An exposed phenylalanine sits on a strand of the target, a muramidase from Burkholderiales (the sequence may be one domain of it). A leucine lies nearby, and loops rich in glycine and alanine form another part of the site. The binder is a helical minibinder of 69 residues.

Target sequence: MQKAITNDKTAAGNERAFLAVIRHAEGTSAADGYSIRFGGARFSGFADHPRIATQFTDGAGRRLWTSAAGAYQFMAVSPIPGGGSTKVNTWDRIKAKLRLPDFSPASQDAAALELIREAGALADVRAGRFAEAITKVKGIWASMPGAGYAQPEKSLATLASVFKRSGGVMA

Starting binder: LLEEIFKYYIKRIKDPKAKEYAKSFAKSFIEAFKNNPDLEKGPDSPLVQGFTDAMKLFAEGRYYPEGEQ

The predicted pose of the binder on its target:
């Protein structure tokens, strides 16, 4: 039986398990979850972020746009229907920082791990300090945890269960 | 249900402009759909999920305001 304390295999396994938790919380756990755009529509091809801006409104006549896409709902510079484009965003920055070649599942996973590292949570993830890791990344992925009784499948307890079922080892 | 989701996410929004958008969105959405029977289907209904998804965007900053293009 492997030790419950941190080693290279446990740390790598915890990274994969924590990414699975994020996908569960973001609703992107399906087999095609890496192809999901905001609102549930899919895109095809992983050569790059799809760079599709989706309009929504605040109900007061103000038009808002999101380019969130992929398993971790990354934003990226995107053309706007009618002219112009959005500003650069997280995907554009992390792609350049890590020199990612595409928007494949592997590249999306690497980018998500870099965001976790930037938030100061990667050591917590690797060591199995689950609640601390959640606290540090909840500003990036606000569905962790979800709104209590309104989103019971995203409670902290359920997210911890997903972590363990995904092979994560708690500290 | 929608008001409880709003109360949860509004506390998590730090940016004052994002709070303004979230309040406006919630007010309009709740008024527009207050009698919609899908609200009785619970948190998994498409209507409630759409509200929740928007509140998440405001809390995460994953949107572009119209005037910042």
């Amino acid at each position: 039986m492997q030790k419950a304390i941190t080693n290279d295999k446990t740390a790598a396994g915890n990274e994969r398990a924590f990414l699975a938790v994020i996908r569960h919380a973001e609703g992107t756990s399906a087999a095609d979850g890496y192809s999901i755009r905001f609102g549930g529509a899919r895109f095809s091809g992983f050569a790059d972020h799809p760079r599709i801006a989706t309009q929504f409104t605040d109900g007061a006549g103000r038009r808002l746009w999101t380019s969130a896409a992929g398993a971790y709902q990354f934003m990226a510079v995107s053309p706007i229907p009618g002219g112009g484009s959005t500003k650069v965003n997280t995907w554009d920055r992390i792609k350049a920082k890590l020199r990612l070649p595409d928007f494949s599942p592997a590249s999306q996973d690497a980018a998500a791990l870099e965001l976790i590292r930037e938030a100061g949570a990667l050591a917590d993830v690797r060591a199995g300090r689950f609640a601390e890791a959640i606290t540090k990344v909840k500003g990036i992925w606000a569905s962790m945890p979800g709104a209590g009784y309104a989103q019971p499948e995203k409670s902290l307890a359920t997210l911890a269960s997903v972590f363990k079922r995904s092979g994560g080892v708690m500290a | 249900l929608l008001e409880e989701i709003f109360k949860y996410y509004i506390k998590r929004i730090k940016d004052p402009k994002a709070k303004e958008y979230a309040k406006s969105f919630a007010k309009s959405f709740i008024e527009a759909f207050k009698n919609n029977p899908d609200l009785e289907k619970g948190p998994d209904s498409p209507l409630v999920q759409g509200f929740t998804d928007a509140m998440k965007l405001f809390a995460e900053g994953r949107y572009y305001p119209e005037g910042e293009q």

All structures and effects on binding here are computed by a model, not measured. Each round mutates the parent sequence, meaning the best design so far, and its mutations are carried forward only if predicted affinity increases.

Binder F58, in helix 4, rests against that phenylalanine and leucine, target F56 and L64. What does F58E do?

Result: Predicted affinity decreases sharply, and the model cannot place the binder reliably. The likely cause is that a charged carboxylate replaces a ring covering a hydrophobic surface, where it would shed water without finding a partner.

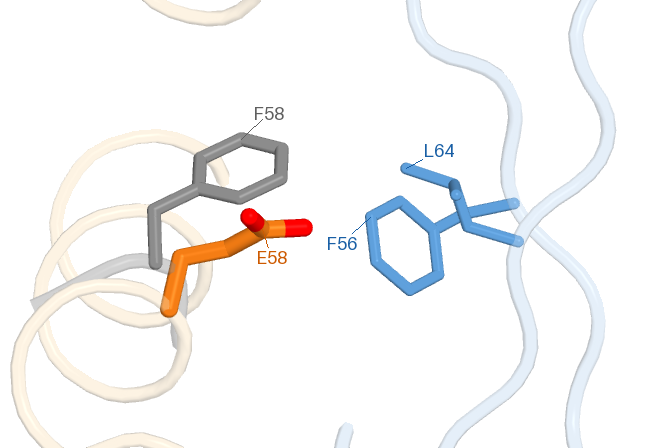
Binder F58E laid onto the parent's pose, with the old side chain gray, the new one orange, and target F56 and L64 blue. The close-ups each come from a single predicted structure, whose polar contacts are dashed; the text goes by what most predictions agree on, which may be fewer bonds.

In helix 1, binder Y8 lies on target G146 and A147 and hydrogen-bonds to the backbone of P145 and G146. What happens when Y8F removes its hydroxyl?

Result: Predicted affinity is about the same. The ring stays on target G146 and A147 without the hydrogen bonds, which suggests that they add little over bonds to water.

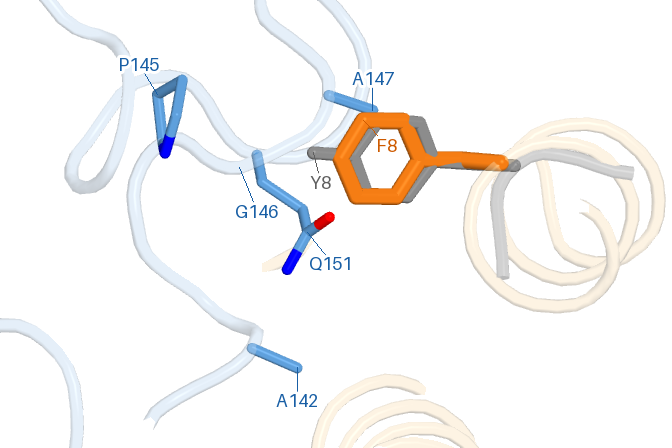
Binder Y8F with target P145, G146 and A147.

Also in helix 1, binder I5 touches target A150, while binder Y9 touches target A142 and hydrogen-bonds to Q151. How does I5M with Y9L fare?

Result: The pair decreases predicted affinity and leaves the binding arrangement uncertain. Leucine cannot supply tyrosine's hydrogen bond, and methionine is more flexible than isoleucine, so either mutation could be responsible.

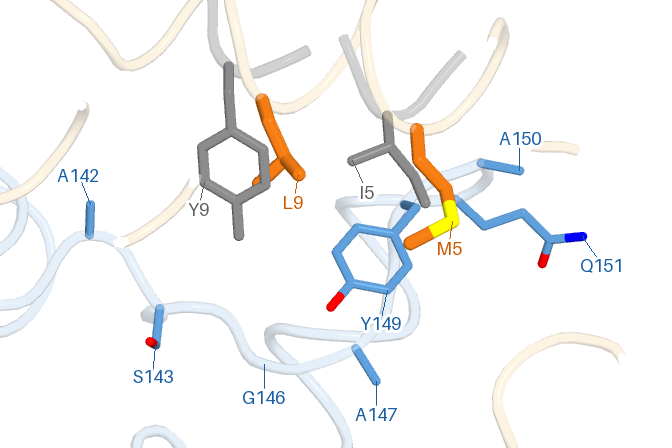
Binder I5M and Y9L with target A142, A150 and Q151.

Binder P65, in the C-terminal loop, only grazes target R63 and L64. What follows from P65V?

Result: Predicted affinity increases, and P65V enters the parent sequence. The valine packs against target R62 and L64. Beside it, binder Y64 exchanges side-chain packing on target W65 for I80, and binder E66 gains a hydrogen bond to target W65, although helix 2 loses some contact. Replacing the rigid proline probably lets the loop fit the target strand more closely.

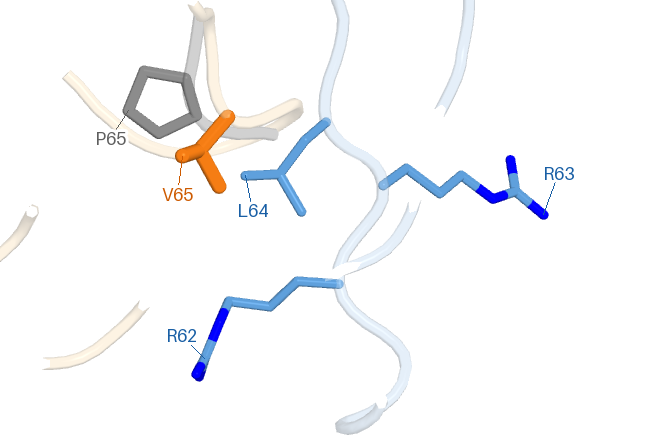
Binder P65V with target R62, R63 and L64.

The binder's own R62, in the same loop, forms a salt bridge with target E26, hydrogen-bonds to T66, Q73 and I140, and lies against Q73 and M75. What if R62Q is combined with Y9M, which replaces the tyrosine at target A142 and Q151?

Result: There is a large decrease in predicted affinity, with no dependable model of the complex. Losing the positive charge, the tyrosine ring or both may explain it.

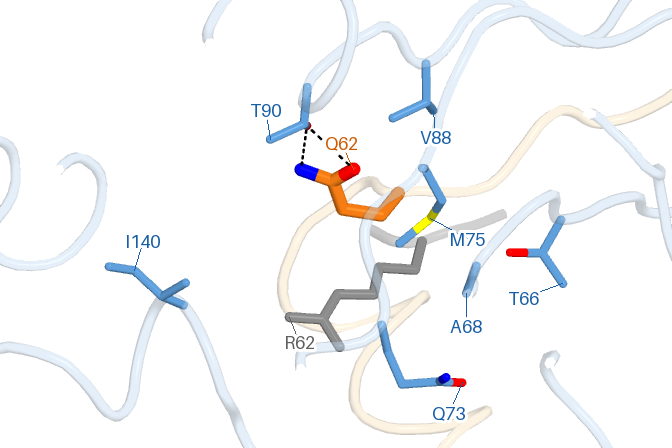
Binder R62Q with target T66, Q73, M75 and I140.

Binder E60, in helix 4, contacts target W141 and A142 and hydrogen-bonds to the A142 backbone, but sits near the like charge of target E26. What is the effect of E60S?

Result: Predicted affinity hardly moves. Serine only brushes target G139, I140 and A142, so relief from repulsion may offset the lost contacts.

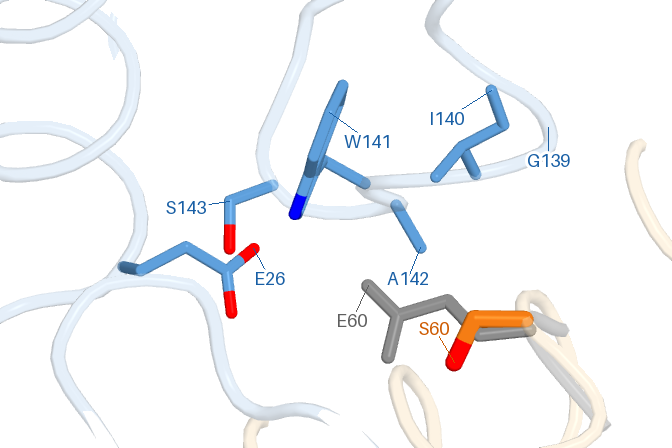
Binder E60S with target E26, W141 and A142.

Binder A54, also in helix 4, has no consistent contact with the target. What does A54V change?

Result: Predicted affinity increases, so the parent sequence now carries A54V and P65V. The valine reaches target F56, already touched by binder L57 and F58. Burying more of that ring is the likely benefit.

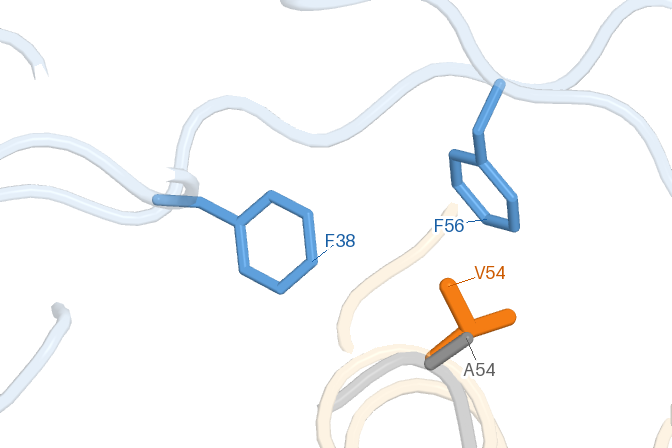
Binder A54V with target F38 and F56.

Binder F25, in helix 2, packs against target D58 and pairs with its backbone. Binder E66 does likewise with target R63 and also hydrogen-bonds to W65. How does F25L with E66P compare?

Result: Predicted affinity decreases greatly, and the binder has no clear placement. Proline lacks the amide hydrogen used in backbone pairing and may disrupt the loop's hold on the strand, though the smaller side chain at binder position 25 could also contribute.

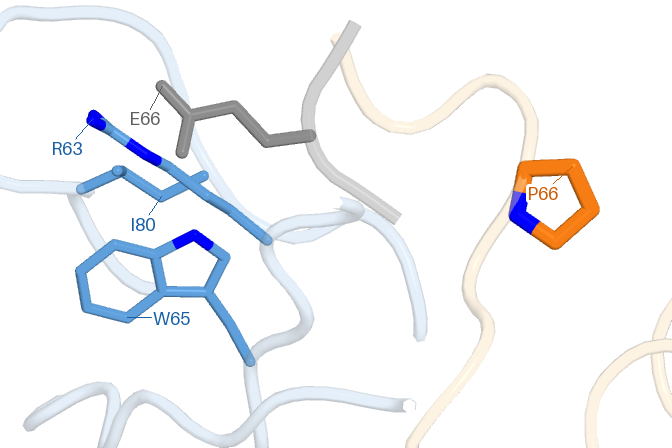
Binder E66P laid onto the parent's pose, with target R63, W65 and I80.

Binder Y8 still lies along the target loop from P145 to A147. What happens with Y8E?

Result: Predicted affinity is essentially unchanged. Glutamate retains only the contact with target A147, so even the ring appears dispensable here.

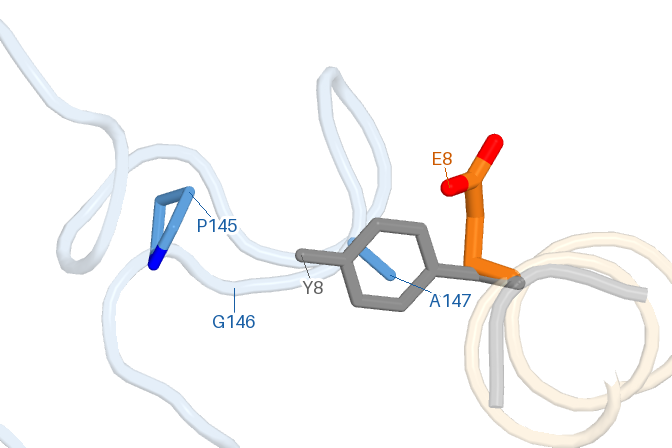
Binder Y8E with target P145, G146 and A147.

Binder E4, in helix 1, leans on target Y149, and binder R62 reaches target E26, T66, Q73, M75 and I140. What do E4R and R62K do together?

Result: They increase predicted affinity, and both join the parent sequence. Binder R4 still touches target Y149. Binder K62 keeps the hydrogen bonds to target T66 and Q73 and the packing on M75, but loses the E26 salt bridge and the I140 bond. Nearby, binder K56 gains a hydrogen bond to target S143, and binder E60 now touches target I140. These contacts do not clearly explain the gain, and neither mutation can be credited alone.

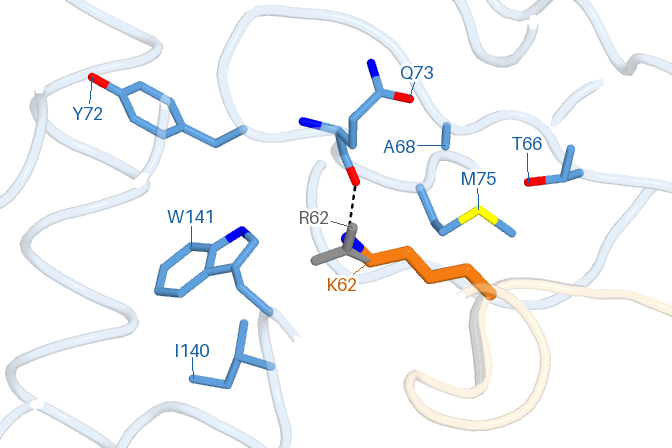
Binder R62K with target T66, Q73, M75 and I140.

Binder L57, in helix 4, nestles among target F38, F56 and T66, while binder K62 meets target T66, Q73 and M75. What comes of L57F with K62N?

Result: A steep decrease in predicted affinity follows, and the model settles on no trustworthy complex. Phenylalanine may crowd a space that fits leucine, and the short, neutral asparagine may fail to replace lysine.

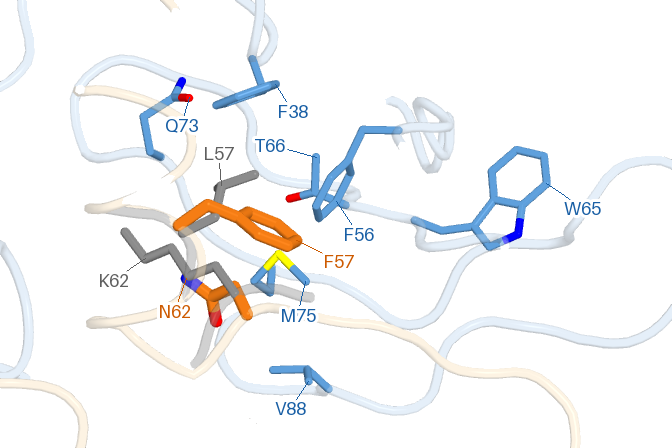
Binder L57F and K62N laid onto the parent's pose, with target F38, F56, T66, Q73 and M75.

Binder Y21, in helix 2, lies against target R62, and binder V65 against target L64. How does Y21W with V65M fare?

Result: Predicted affinity decreases. The tryptophan contacts target L64 instead of R62, while the methionine touches both. The larger side chains may compete for the same surface, but the contacts alone do not explain the loss.

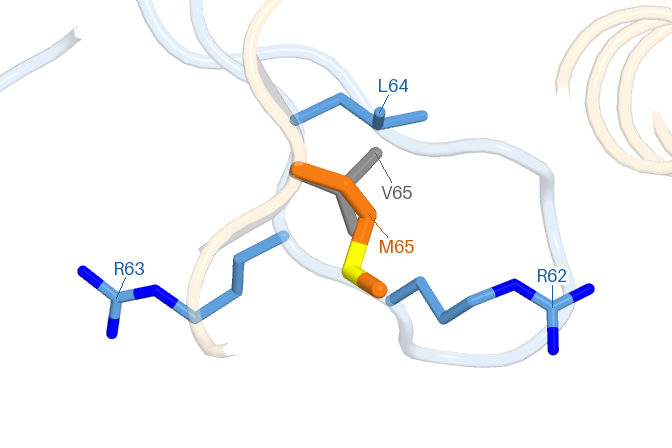
Binder V65M with target R62, R63 and L64.

Binder E60 now touches target I140 as well as W141 and A142, still close to E26. What does E60S do in this parent sequence?

Result: Again, predicted affinity stays about level. Serine makes only glancing contact with the target, so the glutamate seems to offer little net benefit in either background.

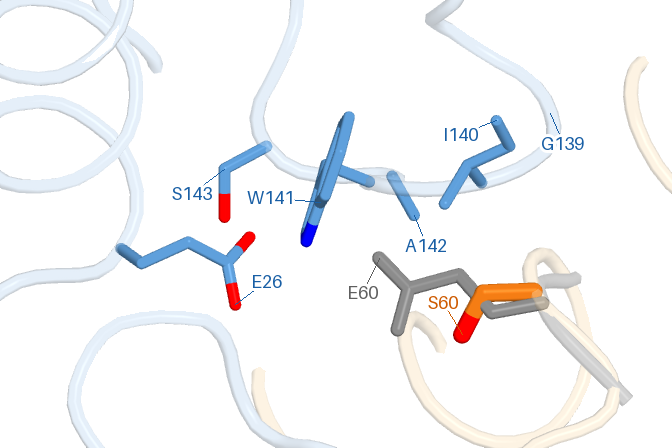
Binder E60S with target E26, I140, W141 and A142.

Consider binder Y21, against target R62, and binder K62, against target T66, Q73 and M75. What is the effect of Y21D with K62Y?

Result: Predicted affinity decreases markedly, and the binder's position becomes uncertain. Aspartate might attract target R62 but gives up the ring's packing surface, while tyrosine puts a bulky, neutral group where a slender cation sat. Either could be costly.

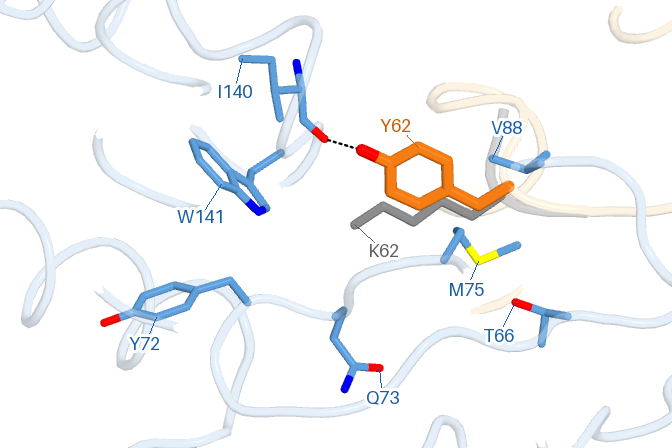
Binder K62Y with target T66, Q73, M75 and W141.

Binder V54 touches target F56. What happens when V54I adds a carbon?

Result: No clear change in predicted affinity appears. Isoleucine reaches target F38 as well as F56, so valine presumably already captures most of the available benefit.

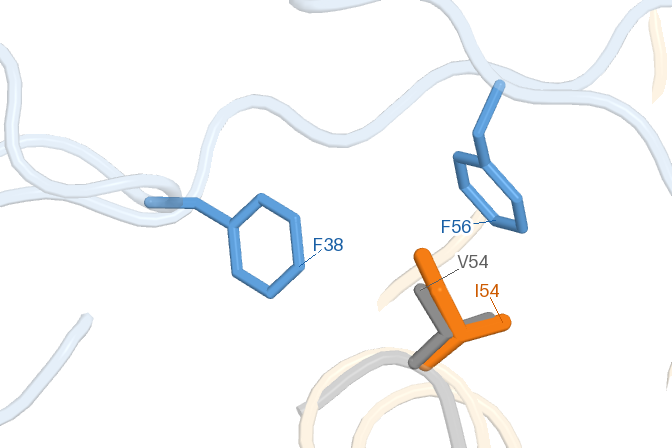
Binder V54I with target F38 and F56.

Binder R4 rests on target Y149, and binder E60 on target I140, W141 and A142. How does R4Q with E60L compare?

Result: The decrease in predicted affinity is large. Leucine packs against target G139 and A142 without the backbone hydrogen bond, and glutamine makes no lasting contact. Binder L1 and I5 also lose target A150, but they did so with the second E60S at no clear cost. Losing the arginine, or placing leucine beside polar backbone groups, seems a likelier cause.

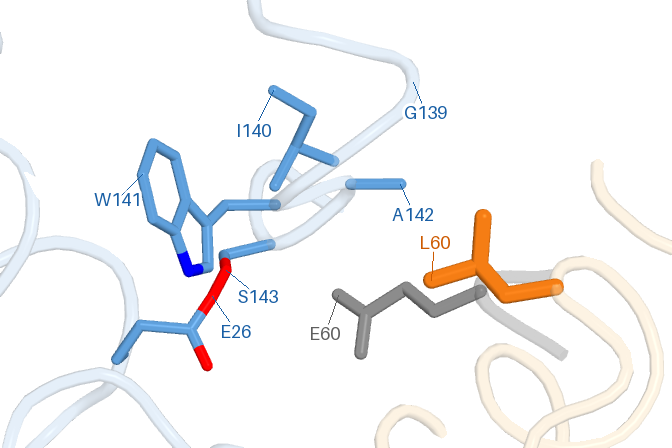
Binder E60L with target E26, G139 and A142.

Binder Y63, in the C-terminal loop, covers target F56 and L64. What does Y63F do?

Result: Predicted affinity holds roughly steady. Phenylalanine touches the same residues, suggesting that the hydroxyl matters little.

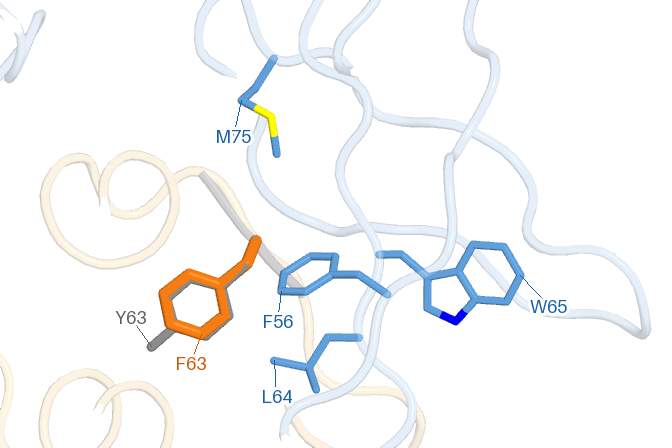
Binder Y63F with target F56 and L64.

Binder E20, in helix 2, forms a salt bridge with target R62. What happens when E20K reverses its charge?

Result: Predicted affinity is about the same, although the lysine now sits near a like charge. The pair is probably exposed enough for water to screen both attraction and repulsion.

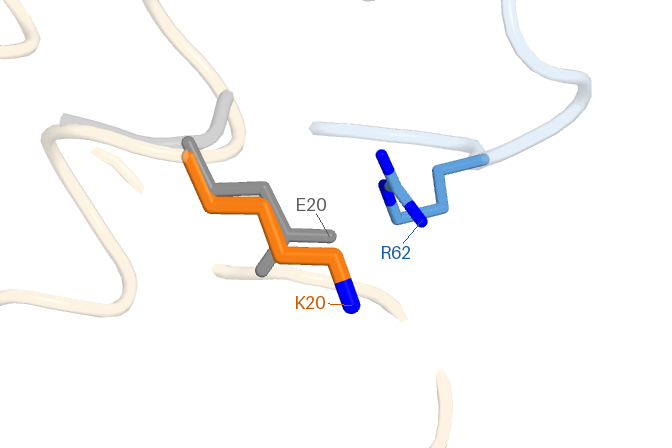
Binder E20K with target R62.

The best design overall is the parent sequence from round 10, carrying E4R, A54V, R62K and P65V. Its predicted affinity is far higher than that of the start, and its interface is modelled with confidence.

Final binder: LLERIFKYYIKRIKDPKAKEYAKSFAKSFIEAFKNNPDLEKGPDSPLVQGFTDVMKLFAEGKYYVEGEQ

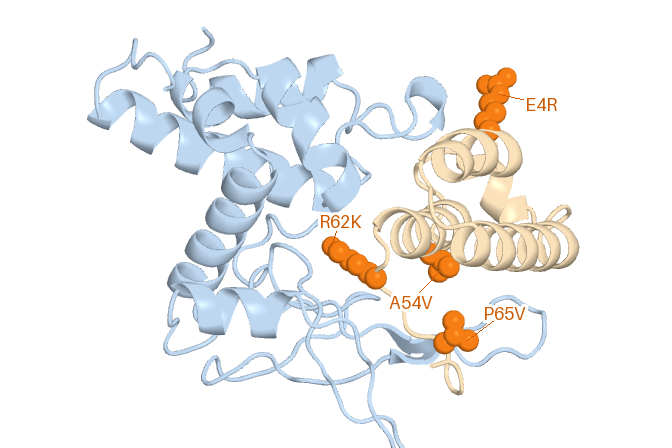
The whole final complex, with the target pale blue, the binder pale orange, and the side chains changed by E4R, A54V, R62K and P65V as orange spheres.

The predictions favor a binder that covers target F56 and L64, together with neighboring F38, with hydrophobic side chains. Binder V54, L57, F58, Y63 and V65 do this, and both gains traceable to a single mutation add a valine there. Binder position 54 accepts valine or isoleucine, and position 63 tyrosine or phenylalanine. The favored designs also pair the backbone of binder Y64 and E66 with target W65 and R63, and keep a long, positive side chain at binder position 62. Lysine there does best, in combination with R4. Every neutral replacement at 62 fares poorly, though each comes with a second mutation.

The clearest thing to avoid is a negative charge at binder position 58. Paired mutations also caution against proline at 66, phenylalanine at 57, leucine at 60, enlarging 21 and 65 together, and replacing binder Y9. The predictions leave more freedom at binder positions 8 and 20, and allow serine at 60, even though the original residues there form hydrogen bonds or a salt bridge with the target.